The target is UPF0102 protein A3J66_02850 from Candidatus Magasanikbacteria.

Target sequence: MEKQLVGKRGEQAAALFLQQKGYEVVGMNYFVRGGEIDIIAWDLSGGEQTLCFVEVKTRKHQDGSAERATNYLKLKRIFRAARFYCVRERIDTSVTPIRFEHVSVCGAEAGGRFEISHYIIPVD

Starting antibody Fv, numbered sequentially along each chain (H: heavy, L: light; target residues carry no prefix): VH: QVQLQQSGGGLVQPGGSMKIFCAASGFNFSDYIMDWVRQSPEKGLEWVAEIYDKLFDLETYYAESVKGRFTITRDDSKSRMSLQMNSLRAEDTGIYYCSGDYDIYNYWGQGTTVTVSS VL: DIQLTQTPLSLPVSLGDQASISCRSSQSLSSYYSGSPLHWYLQKPGQSPKLLIYKASERESGVPDRFSGSGSGTDFTLKISSVEAEDLGVYFCSQFRSGLTFGGGTKLEIK

A model of the two together, with the target as the first chain:
């Protein structure tokens, strides 16, 4: 119960953080058969619009080792859902830049602040 | 123009074996998670088995009621999957459908009747 | 496993009536921006199920606009604004958030 509520608030905090960085959020909790994406957003902060598929992790403290093991299986699910999204939304991936990203939301909500880390997930 | 064409089926004695088939056309079969779903008057629609695509290493999953007796396989080069059913029981009687699920489309075969009776 | 409970089991109607069919999920199927992972099917006698509504509210191509789906979380509804003879049969909901499971069906039939 508490972890699920923290996770939902963590995803909302991640979405707000991305919006403040100039992203336009177009999807959250996107589910397809065999795939899922926490946040789908356009990065409008630079010159060329980039479609971003974002994984969100919510934690009370940082721990990178367990995250790496879980991320491999989660990445397979994200890639599948991203492909379905692009087909459905008629995104031509040969001309539209695509990026996969990670947002880590860490800390308790006491004081109303989360510690947020944001980075690009390297593919290939 | 998407089609799932089923074949096989029929009457088999309890304890017997049978293999049923599903051939796909009109879509990229290798991208799909494929399922067998059966239908009987007693239980309605009941999921039987699932085989994932290559991204998930062709992993397979089975309903507890068929685990160890049924084997789902696929051949992406021929756009075909099959269900090998061993040690058949009367409660396995039903209409078996193959189904492919892609994001916004869900395709079903025409159904194959399997009857397990003495 | 996520259980889907449909009501009613049988729905007698006259042609031209509204019809409303309920599907309740044992676990939430919520989504903010994408549709819930719940589909509606119609199975006519002697046929396989045919997709009507995907992701709770989206009509499949060729499905008349008298069909509509709604709901979120645990409660979902299929409505038919004016029942026609071709709409008779058994309606199923299904979910794909966790495994693939089906509701027990609702038979739409003439009074």
């Amino acid at each position: 119960m508490e972890k699920q509520l923290v996770g939902k608030r963590g995803e909302q905090a991640a979405a707000l953080f991305l919006q403040q960085k100039g992203y336009e959020v177009v999807g959250m909790n996107y589910f397809v058969r065999g795939g899922e994406i926490d946040i789908i957003a356009w990065d409008l902060s630079g010159g060329e619009q980039t479609l971003c598929f974002v994984e969100v992790k919510t934690r009370k403290h940082q721990d990178g080792s367990a995250e790496r093991a879980t991320n491999y299986l989660k990445l397979k699910r994200i890639f599948r859902a991203a492909r379905f999204y692009c087909v459905r939304e008629r995104i031509d991936t040969s001309v539209t830049p695509i990026r996969f990203e990670h947002v880590s939301v860490c800390g308790a909500e006491a004081g109303g602040r989360f510690e947020i880390s944001h980075y690009i997930i390297p593919v290939d | 123009q998407v089609q799932l064409q089923q074949s096989g089926g029929g009457l088999v004695q309890p304890g017997g074996s049978m293999k049923i088939f599903c051939a796909a056309s009109g879509f990229n079969f290798s991208d799909y998670i494929m399922d067998w779903v059966r239908q009987s008057p007693e239980k309605g629609l009941e999921w039987v088995a699932e085989i994932y695509d290559k991204l998930f290493d062709l992993e397979t999953y089975y309903a507890e009621s068929v685990k160890g007796r049924f084997t789902i396989t696929r051949d992406d080069s021929k756009s075909r999957m099959s269900l090998q059913m061993n040690s058949l029981r009367a409660e396995d009687t039903g209409i078996y459908y193959c189904s492919g699920d892609y994001d916004i489309y869900n395709y079903w075969g025409q159904g194959t009747t399997v009857t397990v009776s003495s | 496993d996520i259980q889907l409970t449909q009501t009613p089991l049988s729905l007698p109607v006259s042609l031209g009536d509204q019809a409303s069919i309920s599907c309740r999920s044992s676990q939430s199927l919520s989504s903010y921006y994408s549709g819930s992972p719940l589909h509606w099917y119609l199975q006519k006698p002697g046929q396989s199920p045919k997709l009507l509504i995907y992701k709770a509210s989206e009509r499949e191509s060729g499905v008349p606009d008298r069909f509509s789906g709604s709901g979120s979380g645990t409660d979902f509804t299929l409505k038919i604004s004016s029942v026609e003879a071709e709409d008779l049969g058994v309606y199923f909901c299904s979910q794909f958030r966790s495994g693939l499971t089906f509701g027990g069906g609702t038979k739409l039939e003439i009074k």

All structures and binding effects described here come from computation, and none should be taken as an experimental result.

The first variant combines H:p.Asp103Trp in CDR-H3 with L:p.Leu100His in CDR-L3, and the modelled interface deteriorates. Neither this variant nor the starting Fv can be placed reliably on the target, so there are no contacts to explain the difference. The starting sequence remains the reference.

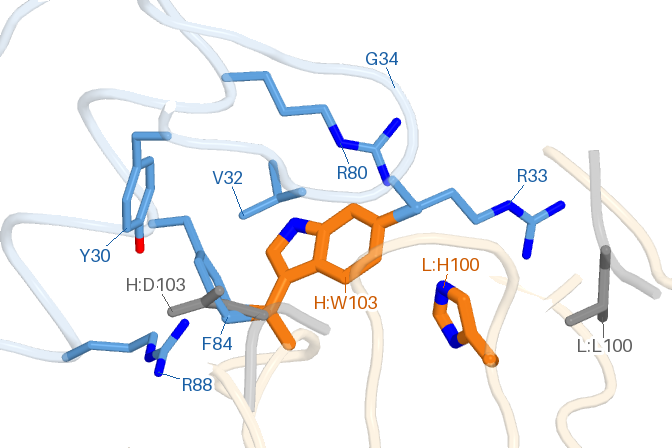
H:p.Asp103Trp and L:p.Leu100His near target Arg33, Arg80, Phe84 and Arg88, with old side chains in gray, new ones in orange and target residues in blue. These views use one predicted model apiece and draw its polar contacts as dashes; the text follows the consensus of the predictions, so the two can differ.

With H:p.Asp31Tyr and H:p.Asp35Arg, both in CDR-H1, the modelled interface also deteriorates. Two acids give way to an aromatic and a basic side chain, making the loop more positive, but the binding mode is still too uncertain to connect that change to any target residue.

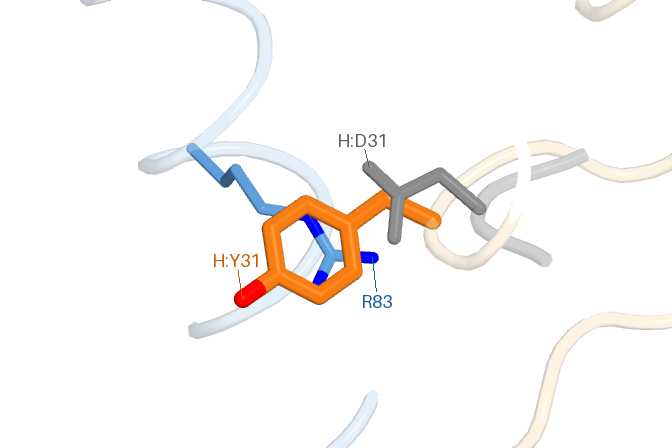
H:p.Asp31Tyr shown with target Arg83.

Pairing H:p.Asp35Leu with H:p.Asp103Tyr likewise makes the modelled interface deteriorate. This time the acids are traded for bulkier, uncharged groups. No dependable arrangement of the complex emerges, and neither substitution is kept.

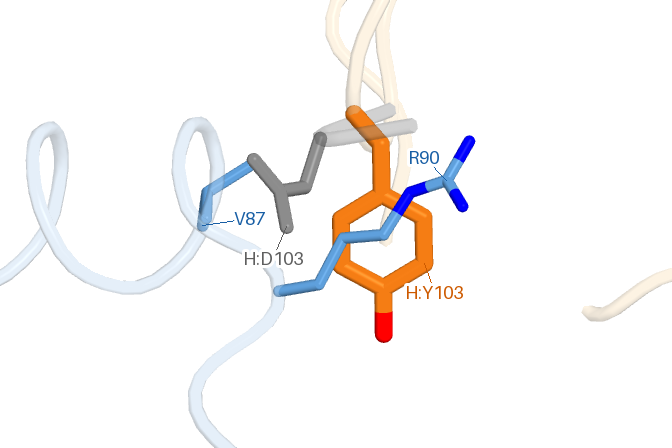
H:p.Asp103Tyr with target Val87 and Arg90, the old binder superposed on the new pose.

The next variant carries L:p.Glu58Gln in CDR-L2 and L:p.Leu100Val, and the modelled interface deteriorates. These are mild changes, an acid to its amide and a leucine to a shorter aliphatic, and the Fv still has no settled position from which to read a cause.

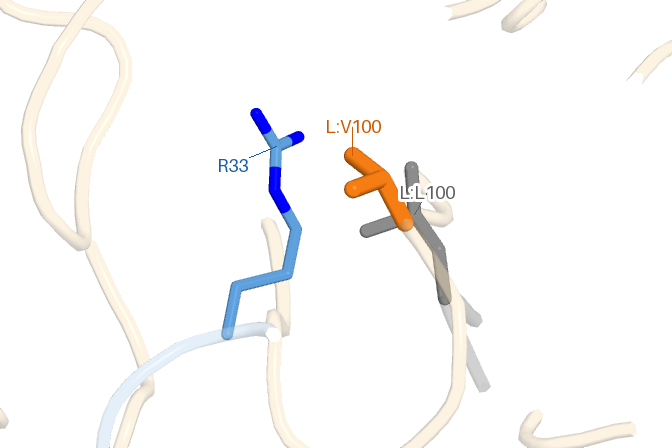
L:p.Leu100Val shown with target Arg33.

H:p.Leu55Phe, on its own in CDR-H2, improves the modelled interface. The Fv now takes up a credible pose, in which H:Phe55 lies against Lys76 and Phe79 on a target helix and makes a backbone hydrogen bond to Lys76. Leucine has the same backbone, so the gain probably comes from the ring, whose broad face suits both a neighbouring aromatic and the aliphatic stem of a lysine. This variant becomes the reference.

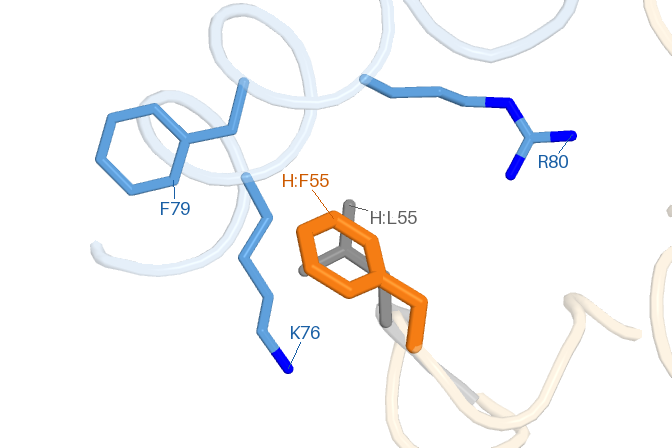
H:p.Leu55Phe with target Lys76, Phe79 and Arg80.

When L:p.Ser31Thr in CDR-L1 is combined with L:p.Arg97Tyr in CDR-L3, the modelled interface deteriorates sharply. In the reference, L:Ser31 hydrogen-bonds to the backbone of Asn29, and both it and L:Arg97 rest against Phe31 on a target strand. In the variant, the pose is no longer trustworthy. An extra methyl group or a rigid ring might crowd the space around Phe31, but the two effects cannot be separated.

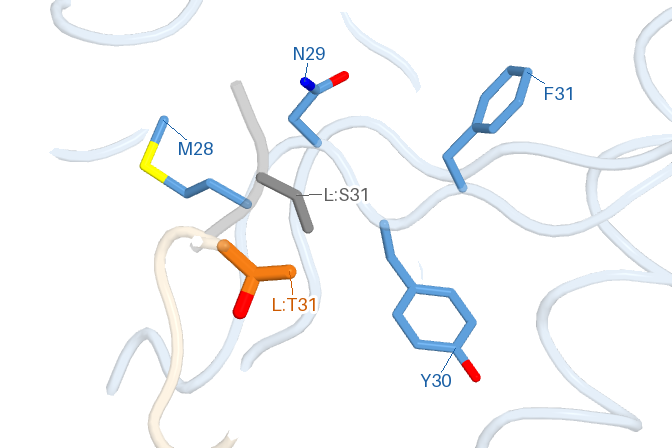
L:p.Ser31Thr with target Met28, Asn29, Tyr30 and Phe31.

H:p.Phe56Leu in CDR-H2, together with L:p.Ser30Gln in CDR-L1, improves the modelled interface greatly. H:Phe56 lies across Leu73, Lys76, Arg77 and Arg80, whereas the leucine keeps Lys76 and Arg77 and reaches Gly34 in a target loop. L:Gln30 only grazes Asn29 and Phe31, as the serine does, and L:Ser31 loses its packing against Phe31. The smaller leucine may fit better between helix and loop, although neither substitution is tested alone. Both pass into the new reference.

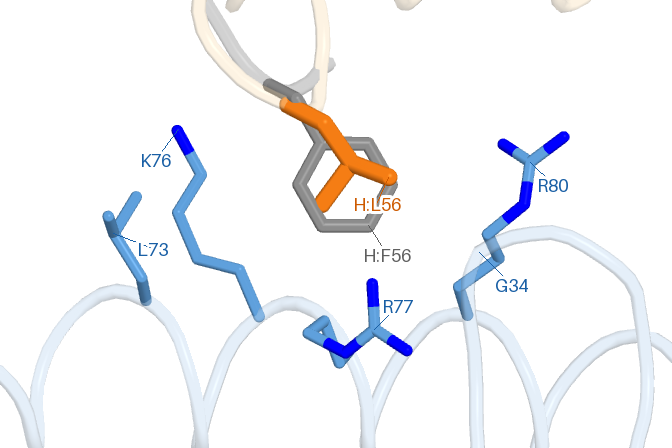
H:p.Phe56Leu with target Gly34, Leu73, Lys76, Arg77 and Arg80.

Introducing H:p.Glu50Tyr in CDR-H2 and H:p.Tyr102Asn in CDR-H3 causes the modelled interface to deteriorate. H:Glu50 forms a salt bridge with Arg33, which the tyrosine hardly reaches, while H:Asn102 stays against Phe84. The effects spread: H:Asp101 lets go of Arg33, and H:Asp103 loses its salt bridge to Arg88. New contacts, including a hydrogen bond from L:Tyr54 to Arg88, apparently fail to make up for the lost charge pairing.

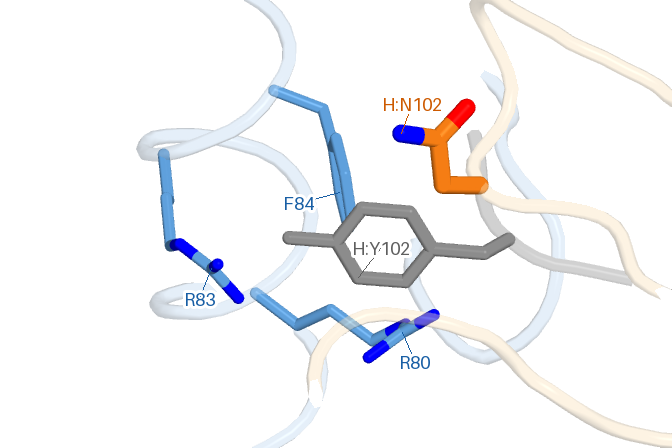
H:p.Tyr102Asn with target Arg80, Arg83 and Phe84.

With H:p.Asp103Pro and L:p.Leu100Met, the deterioration of the modelled interface is large. Proline keeps the contact with Phe84 and adds Val87, but cannot reproduce the aspartate's salt bridge to Arg88, and it may also constrain CDR-H3. The methionine, like the leucine, only brushes Arg33. Farther away, H:Tyr52 loses its hydrogen bond to Arg77, and L:Tyr33 shifts from Tyr30 and Tyr85 toward Val25, Val26 and Met28, suggesting a disturbance across both chains.

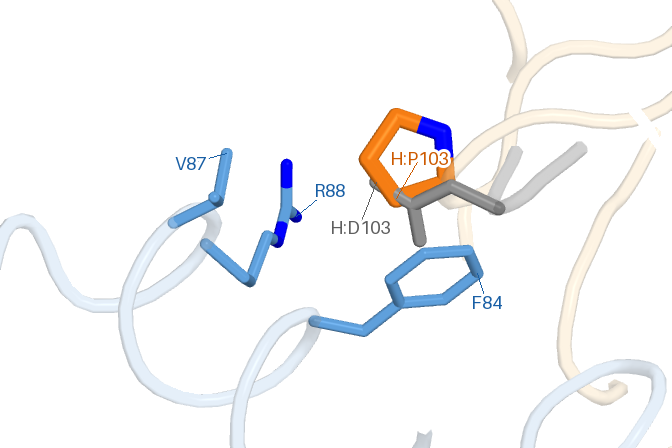
H:p.Asp103Pro with target Phe84, Val87 and Arg88.

L:p.Leu100Ile is then tried alone, and the modelled interface deteriorates. Both isomers make only marginal contact with Arg33, and the one other change is added packing between L:Ser34 and Tyr30. The contacts do not account for this outcome, and the reference keeps its leucine.

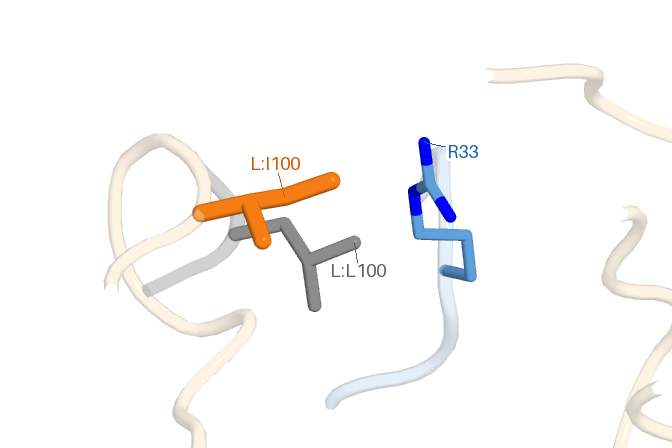
L:p.Leu100Ile shown with target Arg33.

For H:p.Tyr102Met with L:p.Tyr33Trp in CDR-L1, the result is a deterioration of the modelled interface. Methionine still meets Phe84, and tryptophan covers the same residues as L:Tyr33, namely Gly27, Tyr30, Tyr85 and Glu89. Missing, however, is the tyrosine's hydrogen bond to Glu89, and L:Lys55 now sits close to the similarly charged Arg88. Either could outweigh the packing gained by L:Ser31 and L:Ser34, as could the loss of the ring at H:102.

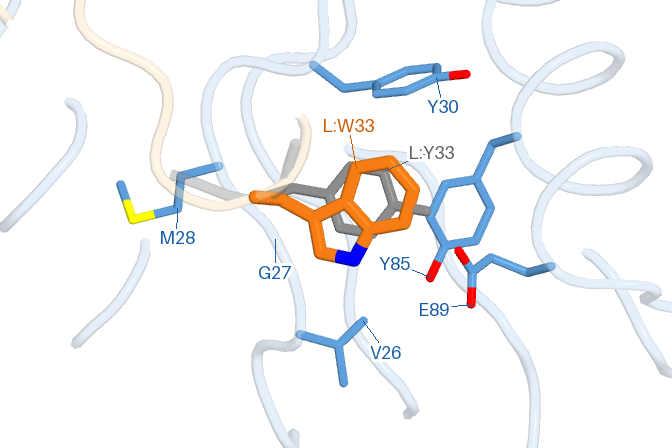
L:p.Tyr33Trp with target Gly27, Tyr30, Tyr85 and Glu89.

Under H:p.Glu50Met and H:p.Asp103Thr, the modelled interface deteriorates again. Each substitution removes a salt bridge, to Arg33 and Arg88 respectively. Methionine scarcely contacts Arg33, and threonine settles against Phe84 and Val87. L:Tyr33 also slips away from Tyr30 and Tyr85 and gives up its hydrogen bond to Glu89. As before, neutral side chains seem poor replacements for the acids facing these arginines.

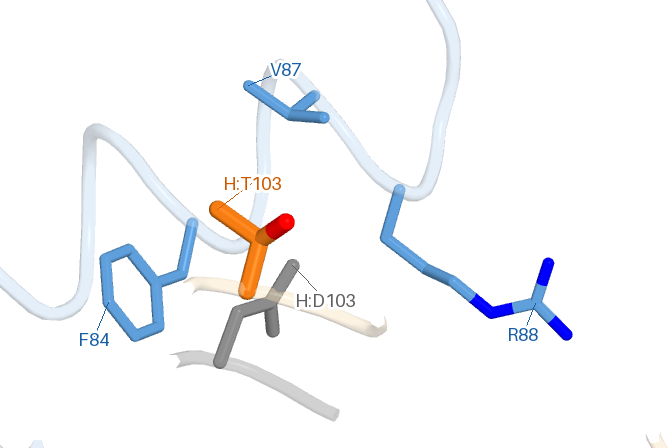
H:p.Asp103Thr with target Phe84, Val87 and Arg88.

The light-chain pair L:p.Ser34Arg and L:p.Phe96Glu makes the modelled interface deteriorate markedly. L:Phe96 in CDR-L3 spans Phe31, Val32 and Arg33, whereas glutamate forms a salt bridge with Arg33 but abandons both hydrophobic residues. In CDR-L1, a serine that just skims Tyr30 becomes an arginine that pairs with Glu89 but also approaches Arg88. The hydrogen bond from H:Tyr52 to Arg77 disappears too. The new salt bridges probably cannot offset the lost packing and the added repulsion.

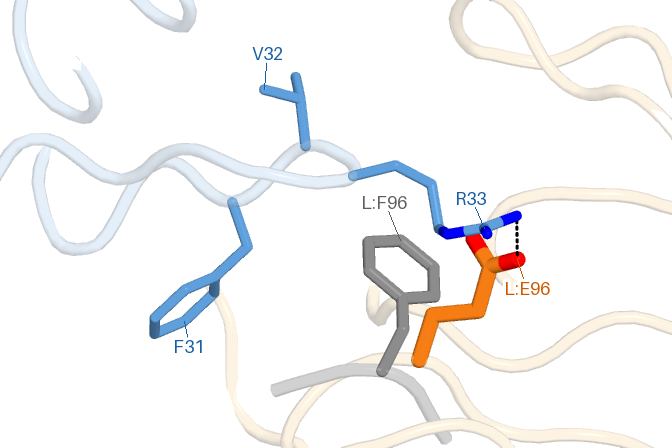
L:p.Phe96Glu with target Phe31, Val32 and Arg33.

Changing CDR-H2 by H:p.Tyr52Leu and H:p.Asp57Thr leads the modelled interface to deteriorate. H:Tyr52 sits against Gly34 and hydrogen-bonds to Arg77, while leucine makes no lasting contact with the target. H:Asp57 forms a salt bridge with Lys76, which threonine reduces to a glancing contact with Tyr72 and Lys76. H:Phe55 also loses its backbone hydrogen bond to Lys76, and L:Lys55 nears Arg88. The loop appears to need polar anchors alongside its hydrophobic residues.

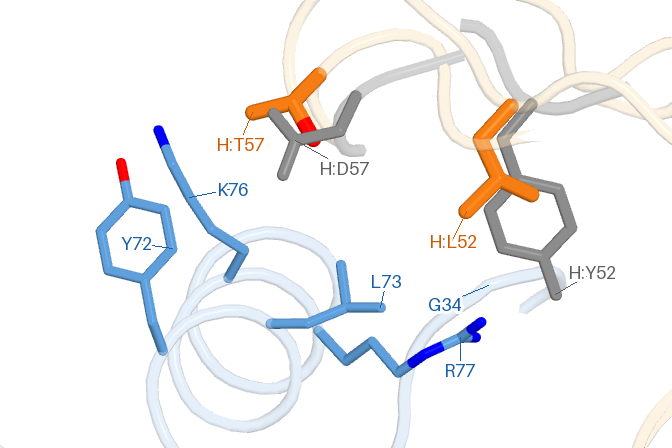
H:p.Tyr52Leu and H:p.Asp57Thr with target Gly34, Tyr72, Lys76 and Arg77.

L:p.Arg97Val by itself leaves the modelled interface essentially unchanged. Valine lies against Phe31 just as arginine does, and H:Leu56 picks up a contact with Leu73. This suggests that L:97 contributes nonpolar surface and that its charge is dispensable. The reference stays as it is.

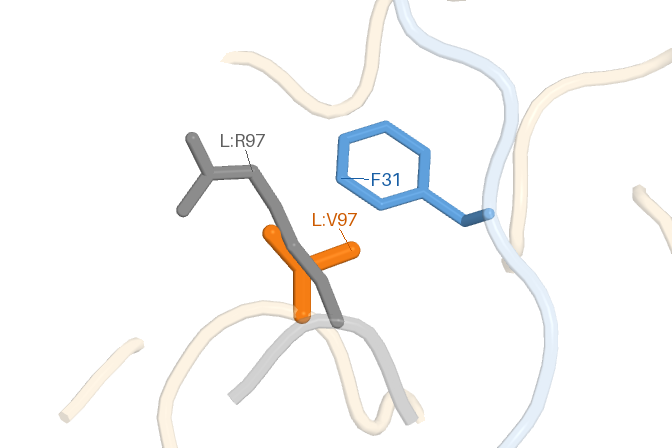
L:p.Arg97Val shown with target Phe31.

When L:p.Arg97Val is joined by L:p.Ser34Gly, the modelled interface improves. Valine again meets Phe31, and glycine, like the serine, is only just in touch with Tyr30. The gains are next door, where L:Ser31 recovers its packing against Phe31 and L:Tyr33 extends to Arg88. Since valine alone makes little difference, glycine is the likely cause, perhaps by letting CDR-L1 settle more closely, though it may need the valine to do so. Both substitutions are retained.

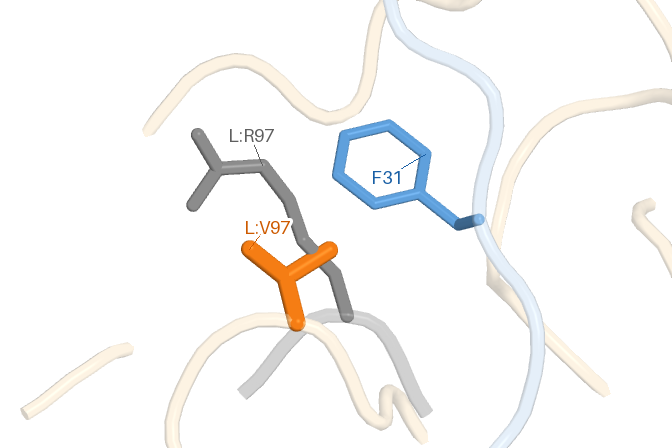
L:p.Arg97Val, in the variant that also carries L:p.Ser34Gly, shown with target Phe31.

This last reference is the best design of the run, carrying H:p.Leu55Phe, H:p.Phe56Leu, L:p.Ser30Gln, L:p.Ser34Gly and L:p.Arg97Val. Its modelled interface is greatly improved over the start, although the predicted arrangement carries only moderate confidence.

Final sequence: VH: QVQLQQSGGGLVQPGGSMKIFCAASGFNFSDYIMDWVRQSPEKGLEWVAEIYDKFLDLETYYAESVKGRFTITRDDSKSRMSLQMNSLRAEDTGIYYCSGDYDIYNYWGQGTTVTVSS VL: DIQLTQTPLSLPVSLGDQASISCRSSQSLQSYYGGSPLHWYLQKPGQSPKLLIYKASERESGVPDRFSGSGSGTDFTLKISSVEAEDLGVYFCSQFVSGLTFGGGTKLEIK

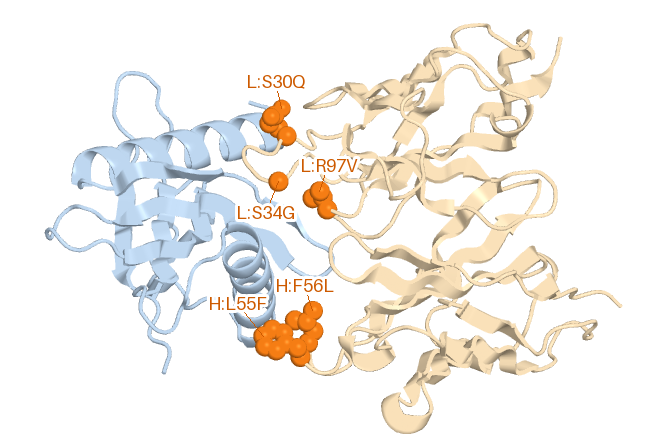
The whole final complex, with the target in pale blue, the binder in pale orange and side chains that differ from the start as orange spheres.

For this target, the predictions favor a binder that meets a basic surface with acids and covers the exposed aromatics with nonpolar groups. Arg33 is ringed by H:Asp35, H:Glu50 and H:Asp101, while H:Asp53 pairs with Arg80 and H:Asp57 with Lys76. On that same helix, the favored combination is an aromatic at H:55 against Phe79, a leucine at H:56 reaching toward Gly34, and a tyrosine at H:52 hydrogen-bonding to Arg77. H:Tyr102 and H:Asp103 cover Phe84. No variant replacing that aspartate does better, although its salt bridge to Arg88 is not seen in the final model.

On the light chain, the predictions favor enclosing Phe31 with L:Phe96, L:Pro37 and a side chain at L:97 that can be as compact as valine. L:Ser31, L:Tyr32 and L:Lys55 hydrogen-bond to the target backbone at Asn29, Met28 and Phe31 respectively. L:33 seems best served by a tyrosine that reaches Glu89, and L:34 by glycine.

The changes to avoid, according to these models, are removing the acids that face Arg33 and Lys76, bringing positive charge near Arg88, trading the packing of L:Phe96 for a salt bridge, and putting proline at H:103. Most of these lessons rest on paired substitutions, so they are less certain for any single position. L:Leu100 is also best left in place, since even isoleucine fares worse there, for reasons the contacts do not reveal.